Biochemist: Which surface does this minibinder cover on its target, cytochrome c oxidase assembly factor 6 homolog from Theria?

The target sequence is VDSLSPLGMAAPSMKERQACWGARDEYWKCLDENTEDASKCKKLRSSFESSCPQQWIKYFDKRRDYLKFKEKFEAGDFQPSKMTAQS

The 92-residue starting binder is NPEAEERARLEELLKEELIKILELVKILRKLAKEIEGKDEEGDEMIIKMLRKMIKFMDKVEKAEDKIALYEEAMEVVKDAEDVVKEVIKRNQ

Backbone model:
């Protein structure tokens, strides 16, 4: 039987996903606390990059941008008719 | 393990669709700004699509079996691409 590690195998990567997501959360928390200034979060960015597969880093960066937009959208800041009517 | 390999393949396919959805949200945001004040119906189409995309992304976040949403993700991508194309066509 090819390829299987001495597995008794969990599904791939629950531990790896938790490590990656934990590092993401610490990095995102740092961004939250520092007004999105990534230069103040370099150590945590490095940990995030080393903990996650590259394609997930790409996904999570895009997802954070999306979540910041979603906050504005749900607050009503993105409504074209009468957008200037916000108080 | 063929089952684990198929699941890994489907997870990768889903991730690719989710990335497309996030990219399309950015495209729709940009289009809405470009047509602001010029095409009210196009703007309404964009807002409606963005709501649908946000609702779908929330569904993905809450789902225990995210792979089961792969086909719906493809439909959301298709729908968003169609809105992009229609808005561009209306404003040429």
């Amino acid at each position: 039987v090819d390829s299987l590690s001495p597995l008794g195998m969990a599904a791939p990567s629950m531990k790896e996903r938790q490590a990656c997501w934990g590092a993401r959360d610490e990095y995102w928390k740092c961004l939250d606390e520092n007004t999105e200034d990534a230069s103040k979060c370099k150590k945590l960015r490095s940990s995030f990059e080393s903990s996650c597969p590259q394609q997930w880093i790409k996904y999570f960066d895009k997802r954070r941008d999306y979540l910041k937009f979603k906050e504005k959208f749900e607050a009503g800041d993105f409504q074209p008719s009468k957008m200037t009517a916000q108080s | 393990n063929p089952e684990a390999e198929e699941r890994a393949r489907l997870e990768e396919l889903l991730k690719e669709e989710l990335i497309k959805i996030l990219e399309l949200v950015k495209i729709l945001r940009k289009l809405a700004k470009e047509i602001e004040g010029k095409d009210e119906e196009g703007d309404e189409m964009i807002i409606k699509m963005l709501r649908k995309m946000i609702k779908f992304m929330d569904k993905v976040e809450k789902a225990e079996d995210k792979i089961a949403l792969y086909e719906e993700a493809m439909e959301v991508v298709k729908d968003a691409e169609d809105v992009v194309k229609e808005v561009i066509k209306r404003n040429q």

Structural biologist: Its first two helices cover a mostly helical stretch, where the target's aromatic Y59, Y66, F69, F73 and F78 lie among the charged K62, R63, D65 and K70. All structures and effects here are computed, with no confirmation by experiment. Each step mutates the parent, the best design so far.

Biochemist: What does I19K/I46E do?

Structural biologist: Binder I19 rests against target K62, while I46 has no steady partner. Predicted affinity is far lower, with no reliable pose. A lysine may repel K62, though I46E could also contribute.

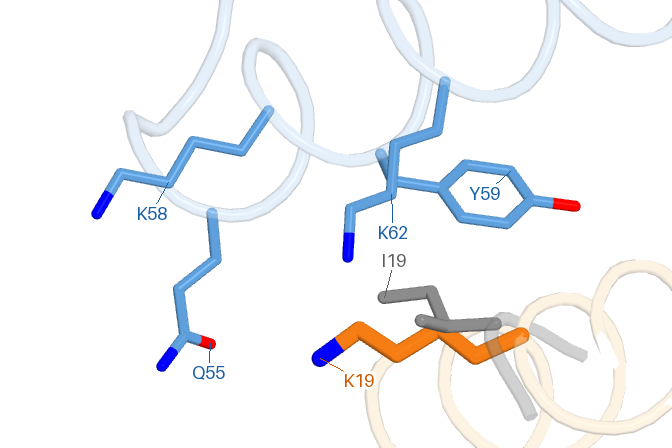
I19K, with the old side chain gray, the new one orange, and target Q55, K58, Y59 and K62 blue. Each close-up shows one of several predicted models, with close polar atoms joined by dashes; the text counts only contacts that most of the models share.

Biochemist: And I54M/D58L?

Structural biologist: On helix 2, I54 touches target Y66, K70 and F73, and D58 forms a salt bridge with K70. The variant is inferior by the score and cannot be placed confidently. Leucine cannot keep that bridge, and methionine may fit less neatly.

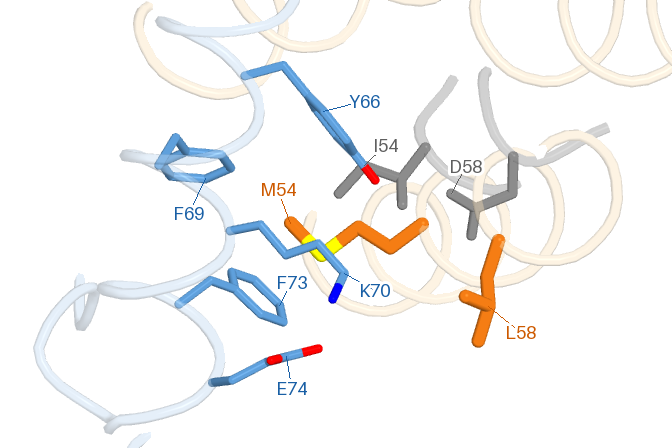
I54M/D58L beside target Y66, K70, F73 and E74.

Biochemist: What about E23V/D58T?

Structural biologist: These binder acids pair with target K62 and K70, respectively. The predicted effect is negative. The pose is uncertain, but losing both charge pairs is a plausible cause.

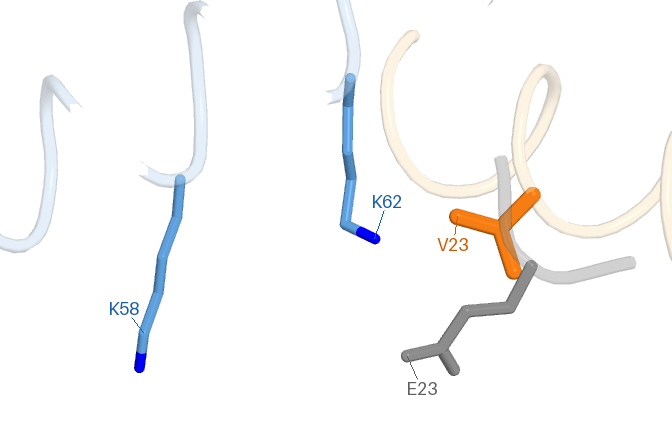
E23V near target K58 and K62.

Biochemist: How does L22W/R29I/L50R fare?

Structural biologist: Binder L22 nestles among target Y59, K62, R63 and Y66. R29 meets target D65 and F69, and L50 meets target F69, F73 and F78. This is expected to be a far weaker binder, and no dependable pose emerges. Charge among the phenylalanines, crowding by tryptophan and a lost bridge to D65 could each matter.

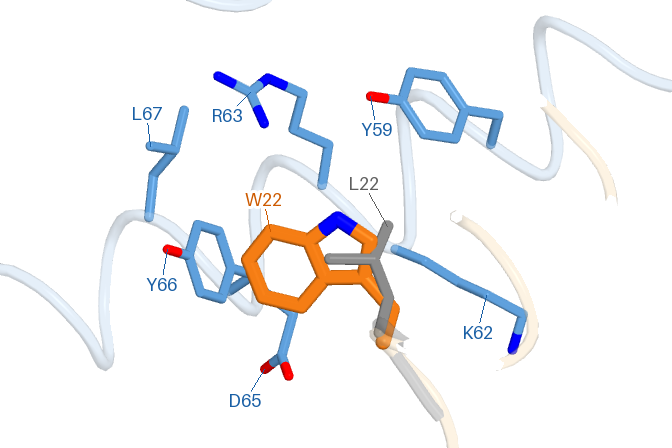
L22W, laid onto the parent's pose, among target Y59, K62, R63 and Y66.

Biochemist: And L22N/V25M/I54D?

Structural biologist: All three original side chains touch target Y66, with V25 also reaching F69. The variant is far inferior by the score, its placement unresolved. Polar replacements at 22 and 54 probably cover this aromatic surface poorly.

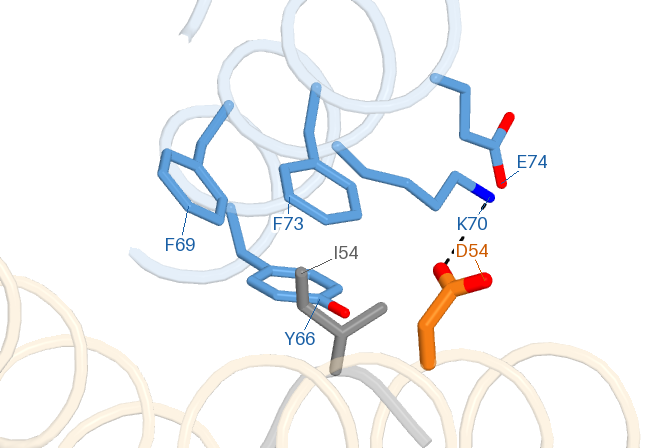
I54D facing target Y66, K70, F73 and E74.

Biochemist: What happens with D58W/E61W?

Structural biologist: The two acids form salt bridges with target K70 and R63. The predicted effect is strongly negative, with no trustworthy pose. Bulky neutral rings presumably cannot replace that charge pairing.

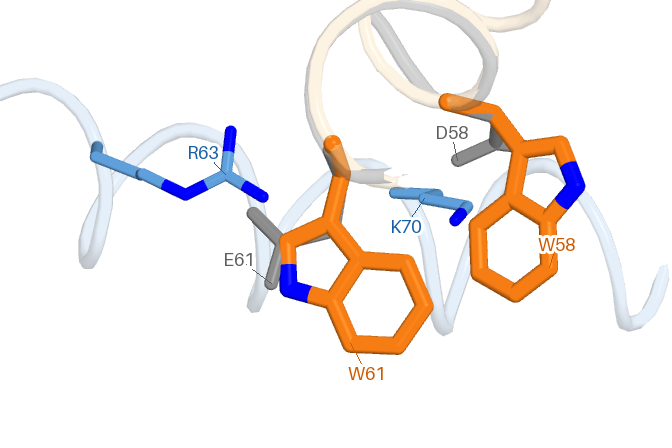
D58W/E61W, laid onto the parent's pose, with target R63 and K70.

Biochemist: What about E12M/D43M/V60W?

Structural biologist: Binder D43 lies against target P80, while E12 and V60 lack steady contacts. Predicted affinity is higher, and this becomes the parent. M43 stays on P80, M12 grazes target Q55 and W56, and W60 grazes target Y59 and R63. The pose shifts, bringing binder K33 onto P80 and letting E36 hydrogen-bond to target S81. Those indirect gains may help, but no single mutation can be credited.

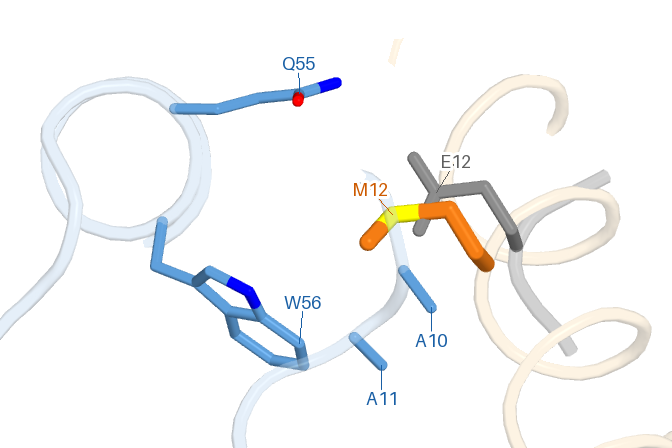
E12M near target Q55 and W56, with the old binder laid onto the new pose.

Biochemist: And E5A/R9Q/L50S?

Structural biologist: Only L50 has steady partners, target F69, F73 and F78. Predicted affinity is much lower, and the binder has no convincing placement. Serine is probably too small and polar to cover those rings.

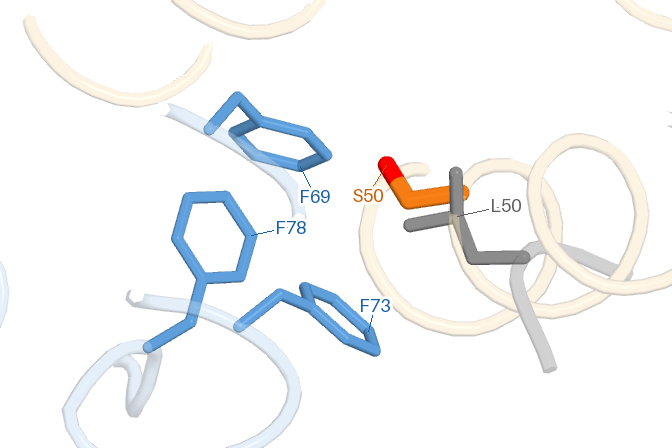
L50S beside target F69, F73 and F78.

Biochemist: What does K15L/K26I do?

Structural biologist: On helix 1, K15 lies against target W56 and Y59, while K26 has no regular contact. The variant is superior by the score and is carried forward. L15 keeps both rings and adds target Q55, whereas I26 only brushes target D65. Binder L18 gains target Y59, and I19 gains target K58. Leucine plausibly suits the aromatic patch better than a charged lysine, though its effect is not isolated.

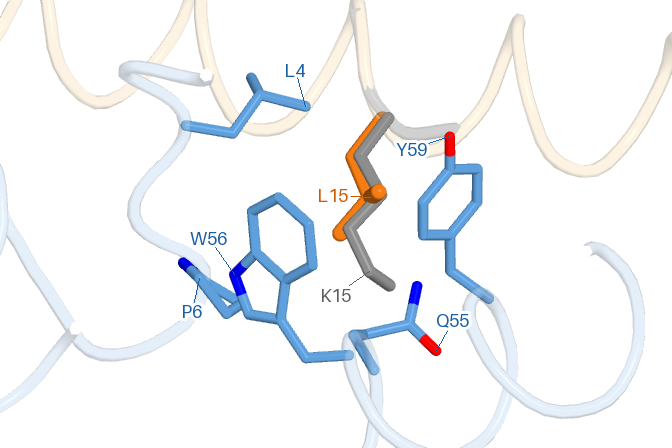
K15L near target Q55, W56 and Y59, with the old binder laid onto the new pose.

Biochemist: How about E5D/I47W?

Structural biologist: Binder I47 touches target F73 and F78, and E5 has no steady partner. Predicted affinity is about the same, so the parent stays. W47 additionally reaches target Q79, P80 and M83, but the pose moves and binder E36 loses its packing against P80. Gains and losses may cancel.

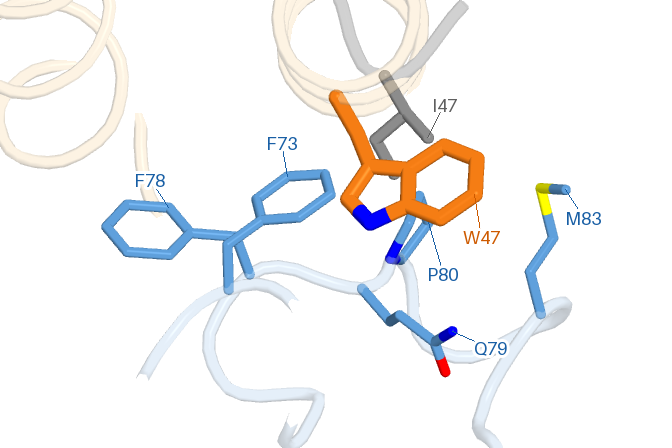
I47W with target F73, F78, Q79, P80 and M83.

Biochemist: And E11F/L18P/E36D?

Structural biologist: E11 skims the target's N-terminal loop, L18 touches target Y59, and E36 meets target P80 and the S81 backbone. The predicted effect is roughly neutral, and nothing is kept. In a shifted pose, F11 meets target P12, while P18 and D36 make only glancing contacts. Proline usually strains a helix, and the contacts do not explain this tolerance.

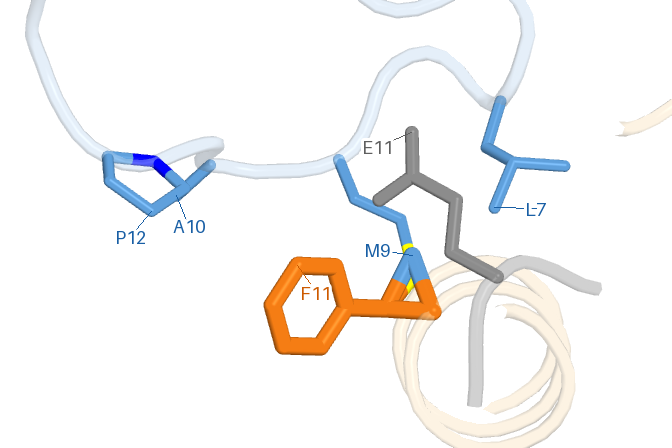
E11F near target L7, M9 and P12, with the old binder laid onto the new pose.

Biochemist: What about L22F/K66P?

Structural biologist: L22 sits among target Y59, K62, R63 and Y66, while binder K66, on helix 3, has no steady contact. The variant is about level by the score, leaving the parent in place. F22 keeps the same neighbors as the pose adjusts, suggesting room for a phenyl ring.

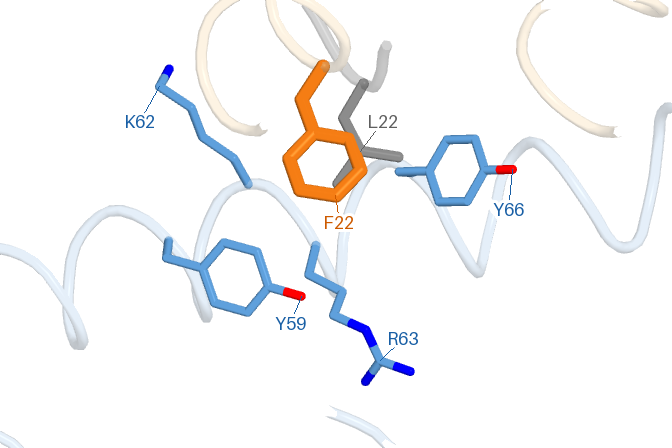
L22F among target Y59, K62, R63 and Y66.

Biochemist: And E16K/L22F?

Structural biologist: Binder E16 hydrogen-bonds to target Q55, and L22 sits as before. Predicted affinity hardly changes, so neither mutation is retained. K16 only grazes Q55, F22 keeps leucine's partners, and binder E23 loses its bridge to target K62. Those polar links seem dispensable in this combination.

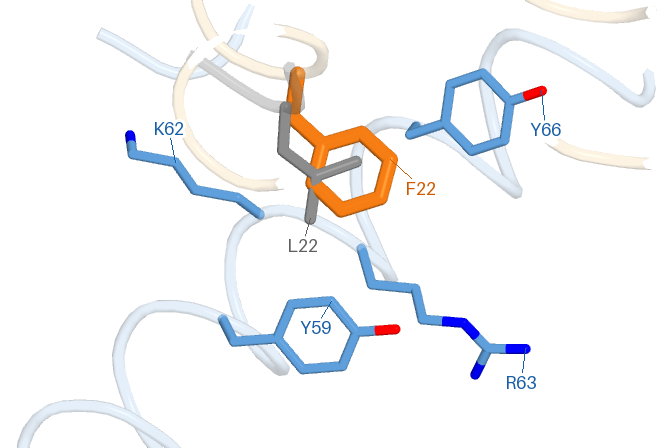
L22F with target Y59, K62, R63 and Y66.

Biochemist: What does E23D/W60V do?

Structural biologist: E23 forms that bridge to target K62, and W60 just brushes target Y59. The predicted effect is positive, making this the parent. D23 keeps the bridge, and the restored valine has no steady contact. Shedding a bulky, little-used ring or shortening the acid might help, but the contacts do not settle it.

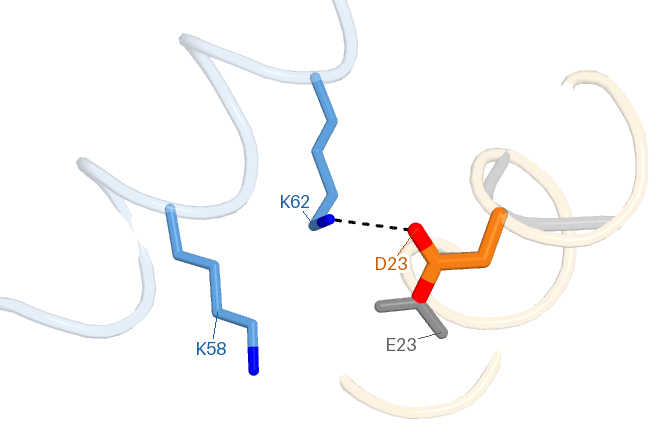
E23D beside target K58 and K62.

Biochemist: How does R9V/M12Y/L50W compare?

Structural biologist: M12 touches target L7 and Q55, L50 covers the target's phenylalanine cluster, and R9 has no steady partner. It is expected to bind about as well as the parent, which stays. Y12 meets target M9 and Q55, and W50 keeps the cluster, which apparently accepts a larger hydrophobic group. The shifted pose trades contacts, with binder I47 gaining target Q79 and P80 while A32 and E36 lose packing.

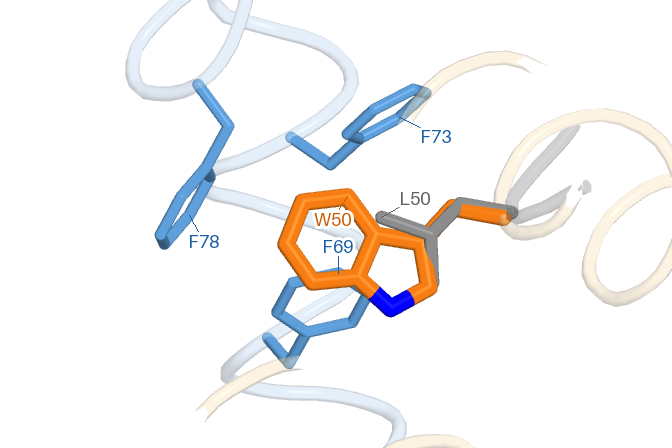
L50W against target F69, F73 and F78.

Biochemist: And L22D/M43Q?

Structural biologist: L22 lies between target Y59 and Y66, and M43 rests on target P80. Predicted affinity is far lower. Both replacements make only faint contact, the pose shifts, and binder M12, L15 and L18 lose packing. Despite the basic residues nearby, position 22 seems to need a nonpolar side chain, though M43Q may share the cost.

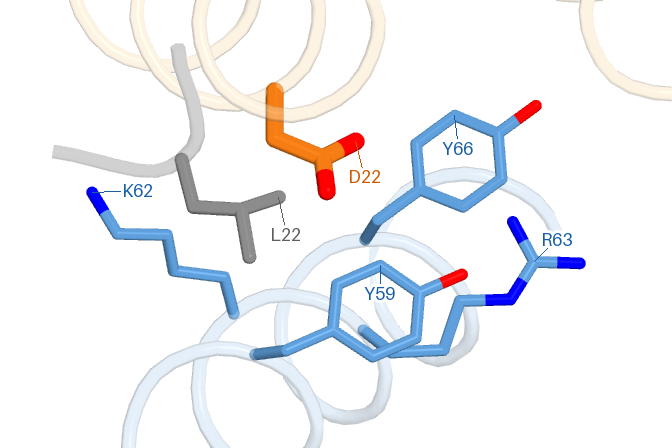
L22D among target Y59, K62, R63 and Y66.

Biochemist: What about I19W/K38Y?

Structural biologist: I19 touches target K58, Y59 and K62, while K38, in a binder loop, has no steady contact. The variant is inferior by the score. W19 adds target Q55, but binder M12, L18 and D23 lose packing, so its bulk may displace its neighbors.

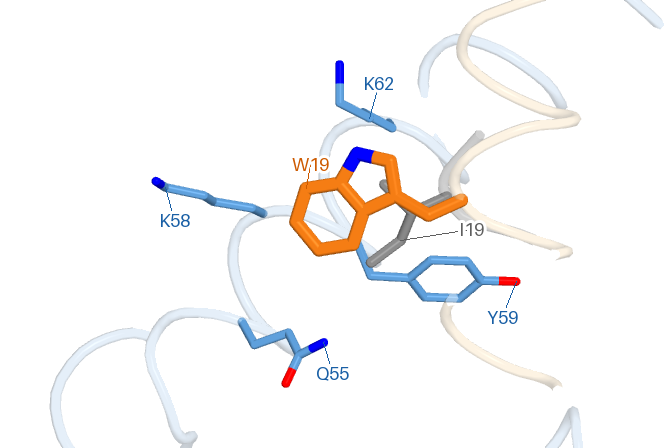
I19W beside target Q55, K58, Y59 and K62.

Biochemist: And A8E/D23E?

Structural biologist: A8 skims target S5 and M9, and D23 pairs with target K62. The predicted effect is negligible, and the parent stands. With a shift in pose, E8 meets target A11 and E23 keeps the bridge, so either acid appears to serve at 23.

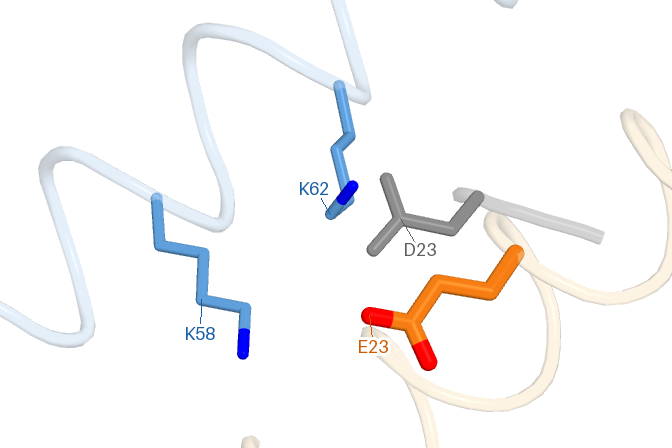
D23E near target K58 and K62.

Biochemist: What happens with I19M/D23T/E40N?

Structural biologist: I19 and D23 both engage target K62, while E40 has no steady partner. This is expected to be a weaker binder. M19 keeps isoleucine's neighbors, T23 replaces the salt bridge with a hydrogen bond, and N40 stays unengaged. The lost charge or methionine's flexibility may be responsible.

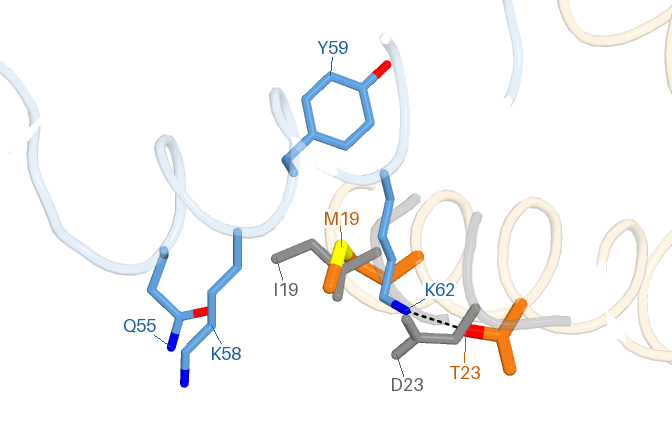
I19M/D23T with target Q55, K58, Y59 and K62.

Biochemist: Which design ranks highest overall?

Structural biologist: The one carrying E12M/K15L/E23D/K26I/D43M. It is far superior to the start by the score, with a confidently predicted interface.

Its sequence is NPEAEERARLEMLLLEELIKILDLVIILRKLAKEIEGKDEEGMEMIIKMLRKMIKFMDKVEKAEDKIALYEEAMEVVKDAEDVVKEVIKRNQ

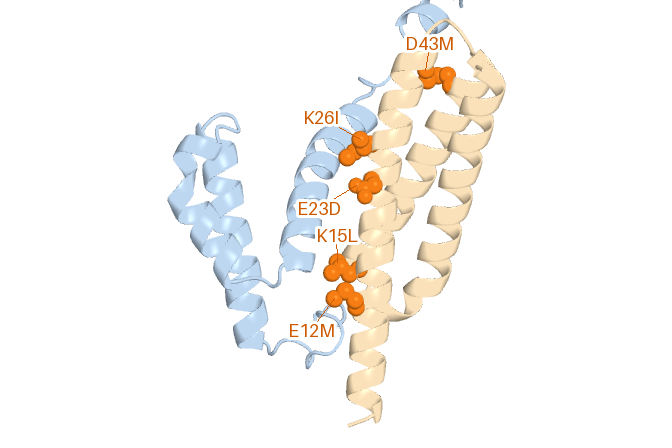
The final complex, with the target pale blue, the binder pale orange, and side chains that differ from the start as orange spheres.

Biochemist: So what does this target want from a binder?

Structural biologist: The predictions favor a hydrophobic strip along the target's aromatic residues. Binder L15 covers target W56 and Y59, with I19 alongside. Binder L22, V25, I54 and M57 surround target Y66, and I47 and L50 cover the target's phenylalanines. Phenylalanine is tolerated at 22 and tryptophan at 47 or 50, without predicted gain. At the ends, binder M12 and M43 meet target L7 and P80.

Around that strip they favor complementary charges, with acids at binder 23, 58 and 61 facing target K62, K70 and R63, and binder R29 facing target D65. They disfavor polar or charged residues at 22 and 50, aspartate at 54, lysine or tryptophan at 19, and neutral replacements for those acids. Because the mutations come in groups, each of these preferences remains an inference.